Shaping an antibody Fv against a DUF2442 domain protein

This site asks a binder to handle charge and grease side by side. On the target, a DUF2442 domain-containing protein from Pseudomonadota, an acidic loop leads into strands and lies near a helix, and both strands and helix mix lysines with hydrophobic side chains. All structures and binding outcomes here are computed predictions, and none has been measured.

Target sequence: MHKHNIRQAKYHDGYKIFLGFDDGLKGIVDLKNFIFNNSFSAFKRLQDKNQFKNFILENHTLAWGNDLDLAPEFLYDLLKKTIKN

Starting Fv: VH: EVQLVESGGGLIQPGGSLRLSCAASGLTVSLKLMSWVRQAPGKGLEWVSVIYRDGDTDYADSVKGRFTISRDNSKNTLYLQMNSLRAEDTAVYYCARGLFSFDSWGQGTLVTVSS VL: DIQMTQSPSSLSASVGDRVTITCQASQDIDPLLNWYQQKPGKAPKLLIYDASNLHTGVPSRFSGSGSGTDFTFTISSLQPEDIATYYCQQGLKHPITFGQGTRLEIK

Backbone model:
Amino acid sequence: MHKHNIRQAKYHDGYKIFLGFDDGLKGIVDLKNFIFNNSFSAFKRLQDKNQFKNFILENHTLAWGNDLDLAPEFLYDLLKKTIKN
Amino acid sequence: EVQLVESGGGLIQPGGSLRLSCAASGLTVSLKLMSWVRQAPGKGLEWVSVIYRDGDTDYADSVKGRFTISRDNSKNTLYLQMNSLRAEDTAVYYCARGLFSFDSWGQGTLVTVSS
Amino acid sequence: DIQMTQSPSSLSASVGDRVTITCQASQDIDPLLNWYQQKPGKAPKLLIYDASNLHTGVPSRFSGSGSGTDFTFTISSLQPEDIATYYCQQGLKHPITFGQGTRLEIK
Repeated sequence: MHKHNIRQAKYHDGYKIFLGFDDGLKGIVDLKNFIFNNSFSAFKRLQDKNQFKNFILENHTLAWGNDLDLAPEFLYDLLKKTIKN
Repeated sequence: EVQLVESGGGLIQPGGSLRLSCAASGLTVSLKLMSWVRQAPGKGLEWVSVIYRDGDTDYADSVKGRFTISRDNSKNTLYLQMNSLRAEDTAVYYCARGLFSFDSWGQGTLVTVSS
Repeated sequence: DIQMTQSPSSLSASVGDRVTITCQASQDIDPLLNWYQQKPGKAPKLLIYDASNLHTGVPSRFSGSGSGTDFTFTISSLQPEDIATYYCQQGLKHPITFGQGTRLEIK
């Protein structure tokens, strides 16, 4: 299984982020459902848009500091599903 | 410098089959999204198929079930197997890097499907 | 499917003219709109990606703008080598679709 690296991330609006991967996959991922319908208590602070907007690229993925990040494989698969819908 | 060189086009009767090849240099086909895009004579551009880095594929509805995109990583080559060819498949077929934008293109190979 | 409509279908202009081509999408695709140049007998060449970014090696007289469903491609001062057909293309959703093309000629 190949490791996916995010090369570009830009806030779009709402809970949407533009993502670009090193293989050329790119587009807009909507994280609202993940953040609001979650069993992941560590991600609840991202319901505040000011917290959500304040991401960085760390270790080639989306991160919000202090060990809060998303697996690049999760984001890749989510984006592939988005472009098919 | 990226170079993409298509081959395998030609004249074929309806119902026939052809396999197109795209030899790549300056990029590794297994690490990139790779597409086929076609252009009927005097017409616009139509995306045909993509292969993703993980080997997943997608197709235009007009070719789904008849065409198969694949790659041979050891030869750094992309393929398009075209079966059950129809007159409306007549086009120049381009190999291209990408899907969301196509930033490298081959010069194309002509496929003519005619009785 | 996302329909891409270019205007005009063809145009003639003089060297040095400002040329504008528009592209309208049937739904919001911002910013995933690209522009290509295709000369007769040649493969398309990417000029502008993601609405407004110049691809490597493309002269600065080419530019793109727009958002939502409405996008514009501009040549600030037409040169003889710019004779071509220009295509827009959306990169948001399957199936990936192109505009019908705009043929640009020199008067």

Numbering runs sequentially along each chain, without an antibody numbering scheme. Antibody residues are marked heavy or light, and unmarked residues belong to the target. The baseline is the best design so far, initially the starting Fv.

1. Light D50F with light K93R: predicted to be strongly unfavorable, so the baseline stays. Light D50, in CDR-L2, forms a salt bridge with target K26, while light K93, in CDR-L3, only grazes T82, I83 and N85. The variant cannot be placed reliably, so its contacts are unknown. Taking away the lysine's charge partner is the likelier cause, but the two replacements are not separated.

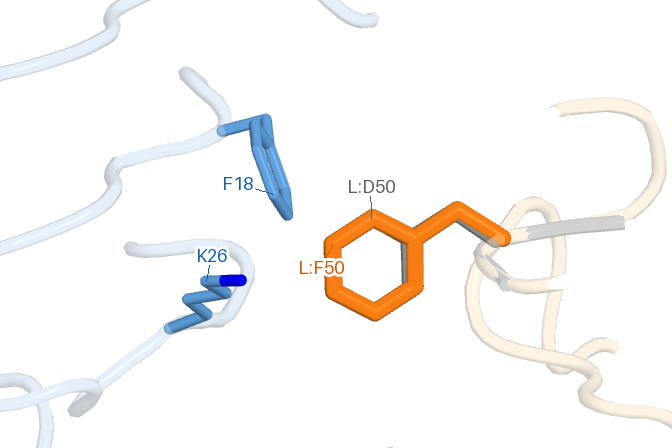
Light D50F beside target F18 and K26, with the old side chain gray, the new one orange and target residues blue. Each close-up shows one of several predicted models, with close polar atoms joined by dashes; a bond that most other predictions lack is treated as absent in the text.

2. When heavy D54Y and light H94V are modeled, the complex is about as stable as before, and neither is kept. In CDR-H2, heavy 54 trades its salt bridge with K80 for contact with target H2 and H4 and a hydrogen bond to the K3 backbone. Light V94, in CDR-L3, keeps the main-chain hydrogen bond to I83 but loses the histidine's packing against I83 and K84. Gains and losses may simply cancel.

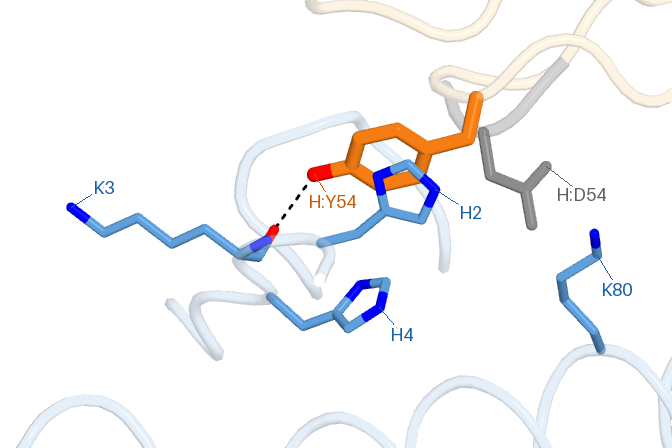
Heavy D54Y with target H2, K3, H4 and K80.

3. When light H94Y alone enters the baseline, predicted binding is essentially unchanged, and histidine stays. Tyrosine makes the same main-chain bond to I83 and lies against I83 and K84 as histidine does. Either ring appears adequate at this end of the helix.

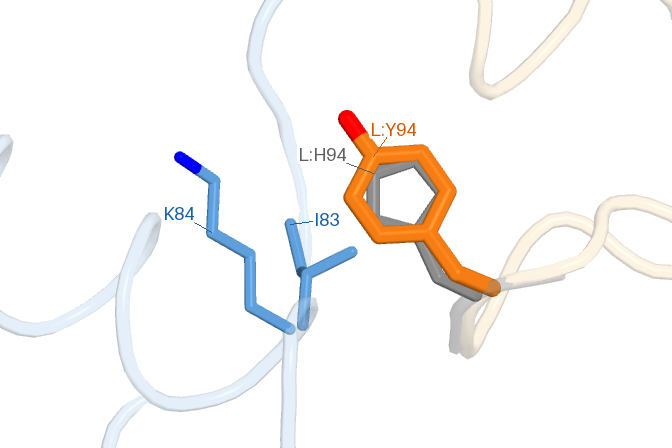
Light H94Y with target I83 and K84.

4. Heavy L31V: no appreciable predicted effect, and it is not adopted. Leucine and valine at this CDR-H1 position both only brush D23, so shortening the side chain probably has little to disturb.

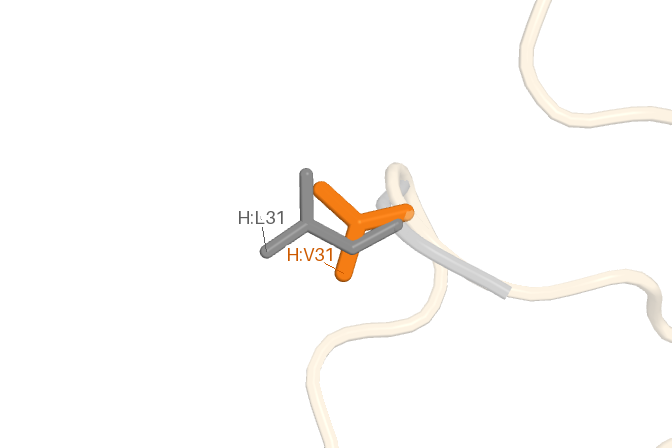
Heavy L31V, with no target residue near enough to draw.

5. When light D30Y and light P31F are modeled, the complex is stabilized, and this variant becomes the baseline. The original CDR-L1 residues scarcely reach target H12 and I28. Light Y30 now rests against both and hydrogen-bonds to K16, while light F31 meets F18. Elsewhere, light K93 settles against I83 and heavy S101 loses its hydrogen bond to K26. The rings plausibly help by covering strand surface that was left open, though the credit belongs to the pair.

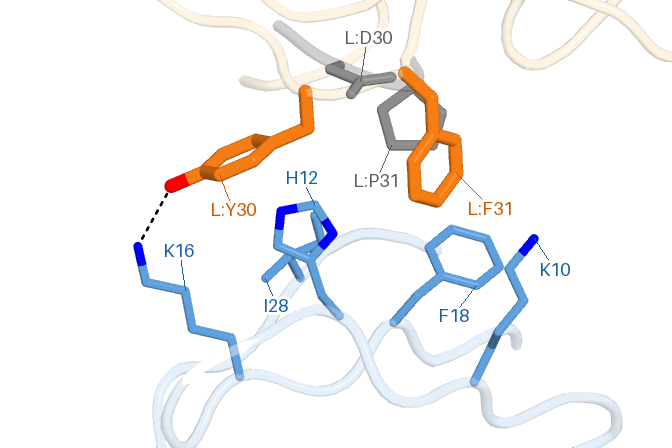
Light D30Y and light P31F with target K10, H12, K16, F18 and I28.

6. With heavy R53S and light S52D, predicted binding improves, and both are carried forward. Heavy R53, in CDR-H2, forms a salt bridge with D22 and leans on D23. Serine gives up the bridge but hydrogen-bonds to D23, and the bond from heavy S101 to K26 returns. Light 52, in CDR-L2, has no persistent contact as either residue. A short donor may fit the acidic loop better than a long, flexible cation, but a longer-range effect of the added aspartate cannot be excluded.

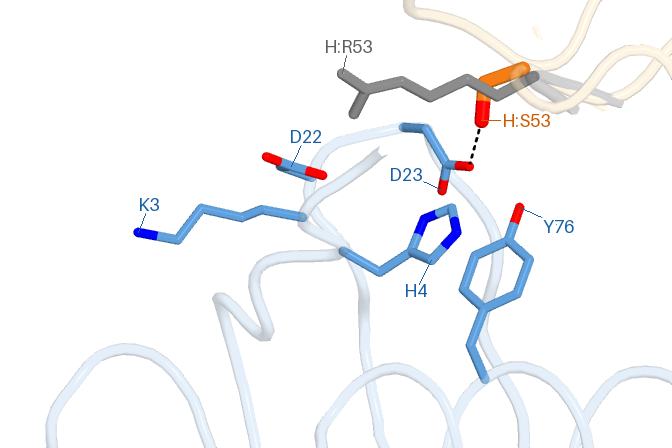
Heavy R53S with target K3, H4, D22, D23 and Y76.

7. Heavy L33G with light L92F: predicted to be unfavorable, and both are dropped. Heavy L33, in CDR-H1, makes a main-chain hydrogen bond to D23 and lays its side chain across D23, G24 and L25. Glycine keeps only the bond. Light 92, in CDR-L3, remains at the fringe of I83 with either side chain. The lost leucine packing is the likelier explanation, and new contacts from other heavy residues to G24 and K84 apparently do not compensate.

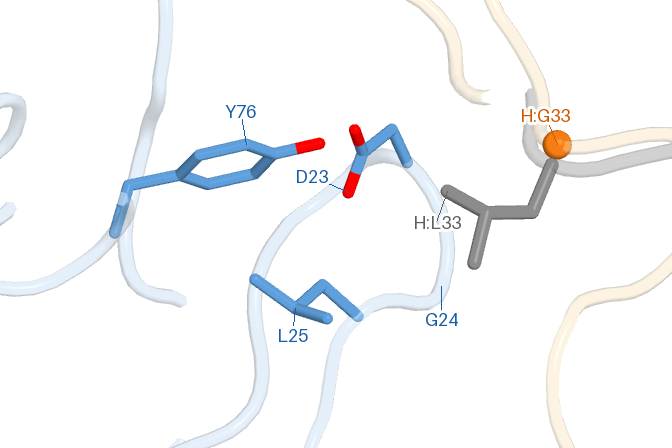
Heavy L33G with target D23, G24, L25 and Y76.

8. When heavy S101A is modeled, the complex is practically unaffected, so serine is retained. Removing this CDR-H3 hydroxyl removes a hydrogen bond to K26, which alanine hardly reaches. The bond seems to be worth little, perhaps because light D50 already pairs with that lysine.

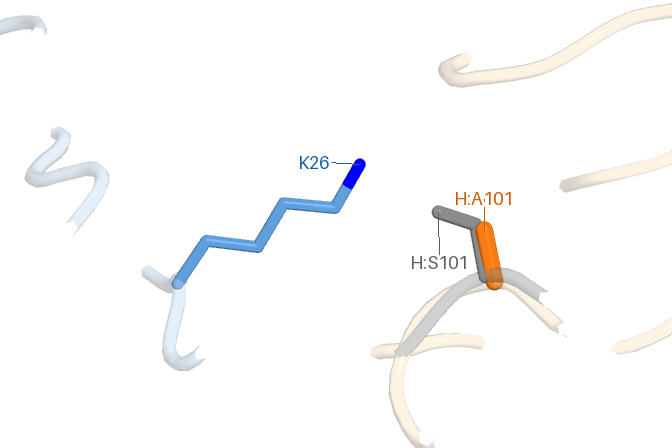
Heavy S101A with target K26.

9. Introducing heavy F100L improves predicted binding and gives a new baseline. Both side chains at this CDR-H3 position sit against L25, K26 and I83, between strand and helix. The differences lie around them: heavy Y52 gains contact with L25 and light F31 with H12 and I28, while heavy L33 leaves G24 and heavy D56 stops packing against K80. The smaller, more pliable leucine may let its neighbors seat better while preserving the hydrophobic contact.

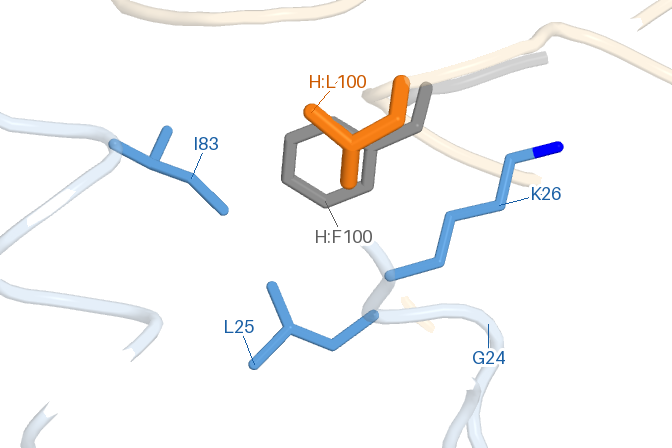
Heavy F100L with target G24, L25, K26 and I83.

10. Heavy Y52W: about neutral in the prediction, and not kept. In CDR-H2, tyrosine lies against L25, K80 and K84. Tryptophan preserves these contacts and reaches Y76, but light H94 loses its packing with I83. There is room for a larger ring, without evident profit.

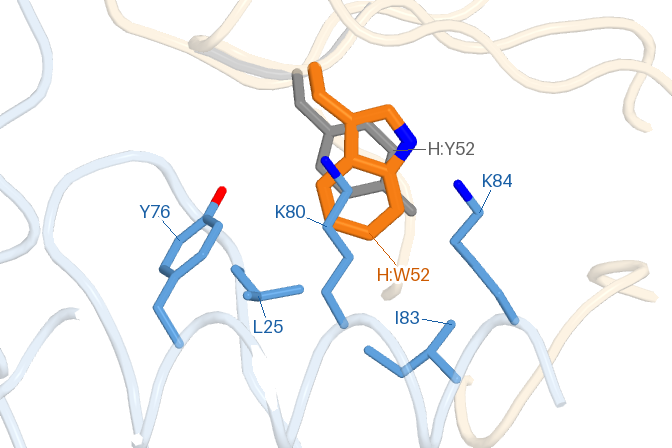
Heavy Y52W with target L25, Y76, K80, I83 and K84.

11. When heavy L100F and light F31A are modeled, the complex is destabilized, and the baseline stands. Heavy F100 meets the same target residues as leucine, but heavy Y52 again loses L25. Light A31 has no lasting contact where phenylalanine covered H12, F18 and I28. The reversal at heavy 100 should cost something, given variant 9, so the likely penalty for uncovering the strands cannot be sized separately.

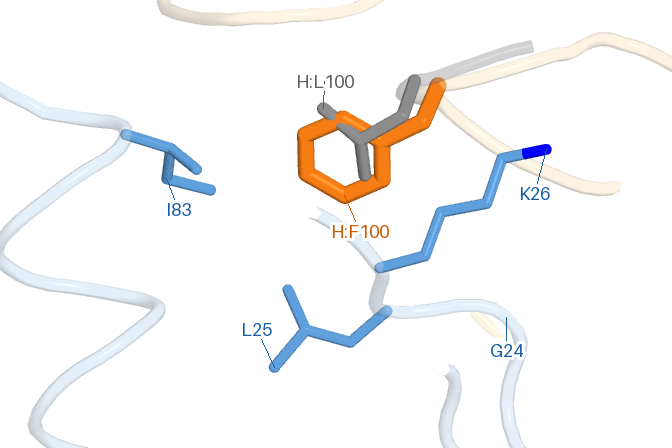
Heavy L100F with target G24, L25, K26 and I83.

12. Putting light L92N and light K93L into the baseline leaves predicted binding much the same, and neither is retained. Light 92 still only skims I83. Leucine at light 93 contacts I83 and N85 just as lysine does, suggesting that the lysine serves mainly through its hydrocarbon stem. Heavy Y52 slips off L25 and K84 without an evident penalty.

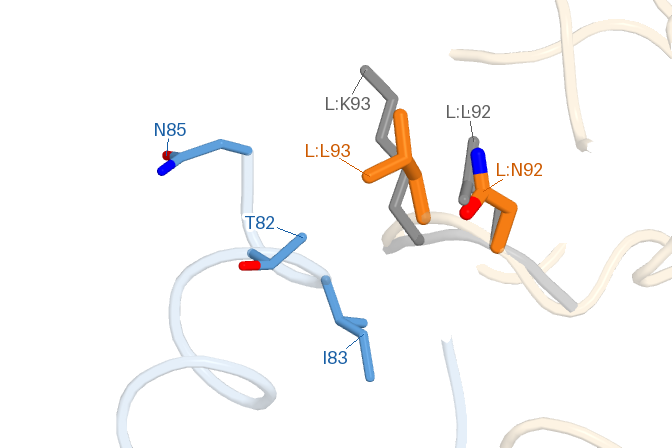
Light K93L and light L92N with target T82, I83 and N85.

13. Heavy K32Y with light H94Y: no clear predicted effect, so the baseline holds. In CDR-H1, heavy Y32 stays against D23 but lacks the lysine's hydrogen bond to the D22 backbone. Light Y94 again reproduces the histidine's contacts. Heavy Y52 exchanges L25 and K84 for Y76, and heavy D56 loses its salt bridge to K84. The contacts do not explain why these losses cost so little.

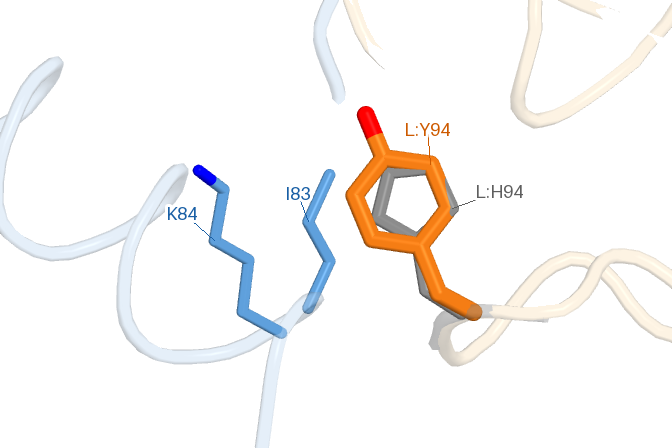
Light H94Y with target I83 and K84.

14. When heavy K32Y is modeled with heavy L33E, the complex is destabilized, and the variant is set aside. Heavy Y32 behaves as before. Heavy E33 keeps the main-chain bond to D23 and the contacts with D23 and L25, and adds hydrogen bonds to Y76 and the L25 backbone. However, its carboxylate sits close to that of D23, and heavy L100 loses L25 while light F31 loses H12. Since heavy K32Y is tolerated in variant 13, the glutamate is the main suspect, probably through repulsion and the cost of burying a charge.

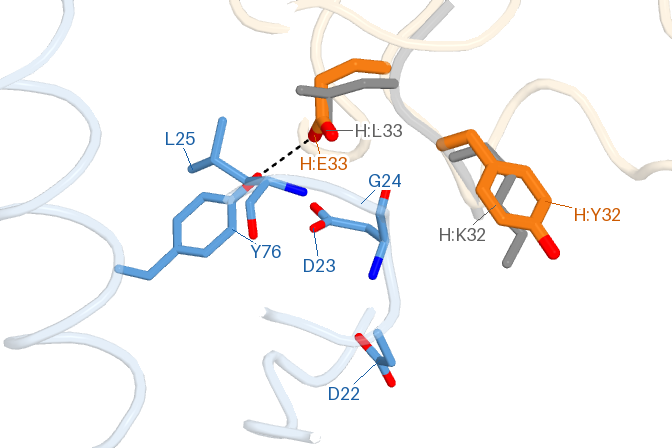
Heavy L33E and heavy K32Y with target D22, D23, G24, L25 and Y76.

15. With heavy L31F in the baseline, predicted binding is essentially unchanged, and leucine stays. Leucine brushes D22 and D23, and phenylalanine only D23. As with valine earlier, the position seems too peripheral for size to matter.

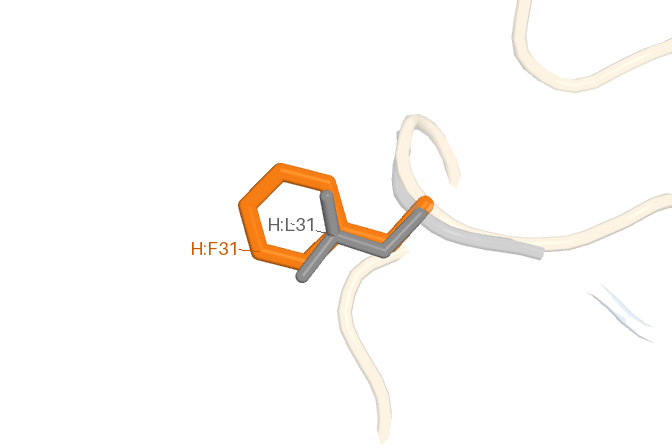
Heavy L31F, with no target residue near enough to draw.

The best design overall is variant 9, which carries heavy R53S and F100L with light D30Y, P31F and S52D. Its modeled interface is confident, and it is predicted to bind far better than the starting Fv.

Final Fv: VH: EVQLVESGGGLIQPGGSLRLSCAASGLTVSLKLMSWVRQAPGKGLEWVSVIYSDGDTDYADSVKGRFTISRDNSKNTLYLQMNSLRAEDTAVYYCARGLLSFDSWGQGTLVTVSS VL: DIQMTQSPSSLSASVGDRVTITCQASQDIYFLLNWYQQKPGKAPKLLIYDADNLHTGVPSRFSGSGSGTDFTFTISSLQPEDIATYYCQQGLKHPITFGQGTRLEIK

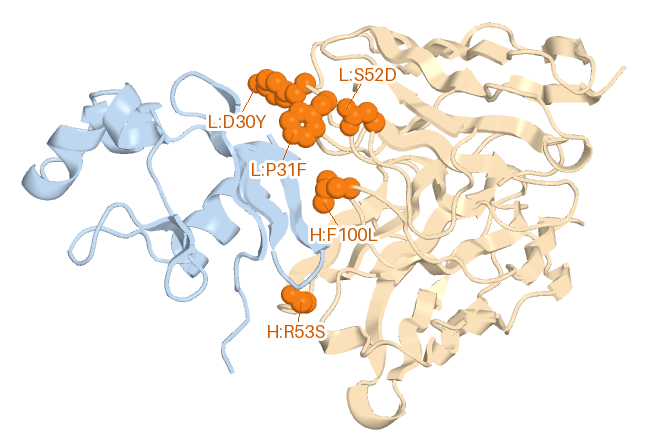
The final complex, with the target pale blue, the Fv pale orange and side chains that differ from the start as orange spheres.

For this target, the predictions favor aromatic rings at light 30 and 31, covering H12, F18 and I28 alongside light L32. They favor leucine over phenylalanine at heavy 100, between L25 and I83, and leucine at heavy 33, where the backbone bonds to D23. Serine at heavy 53 suits the acidic loop, at least in company with light D52. Either ring tried serves at heavy 52 and at light 94, whose backbone bonds to I83.

The favored design also pairs light D50 with K26 and heavy D54 and D56 with the helix lysines, although individual bridges to the helix appear expendable. Heavy 31, heavy 101 and light 92 seem to offer little. On the evidence of paired replacements, the predictions argue against stripping the side chains at heavy 33 or light 31, placing an acid beside D23, or swapping the charge partner of K26 for a hydrophobic ring.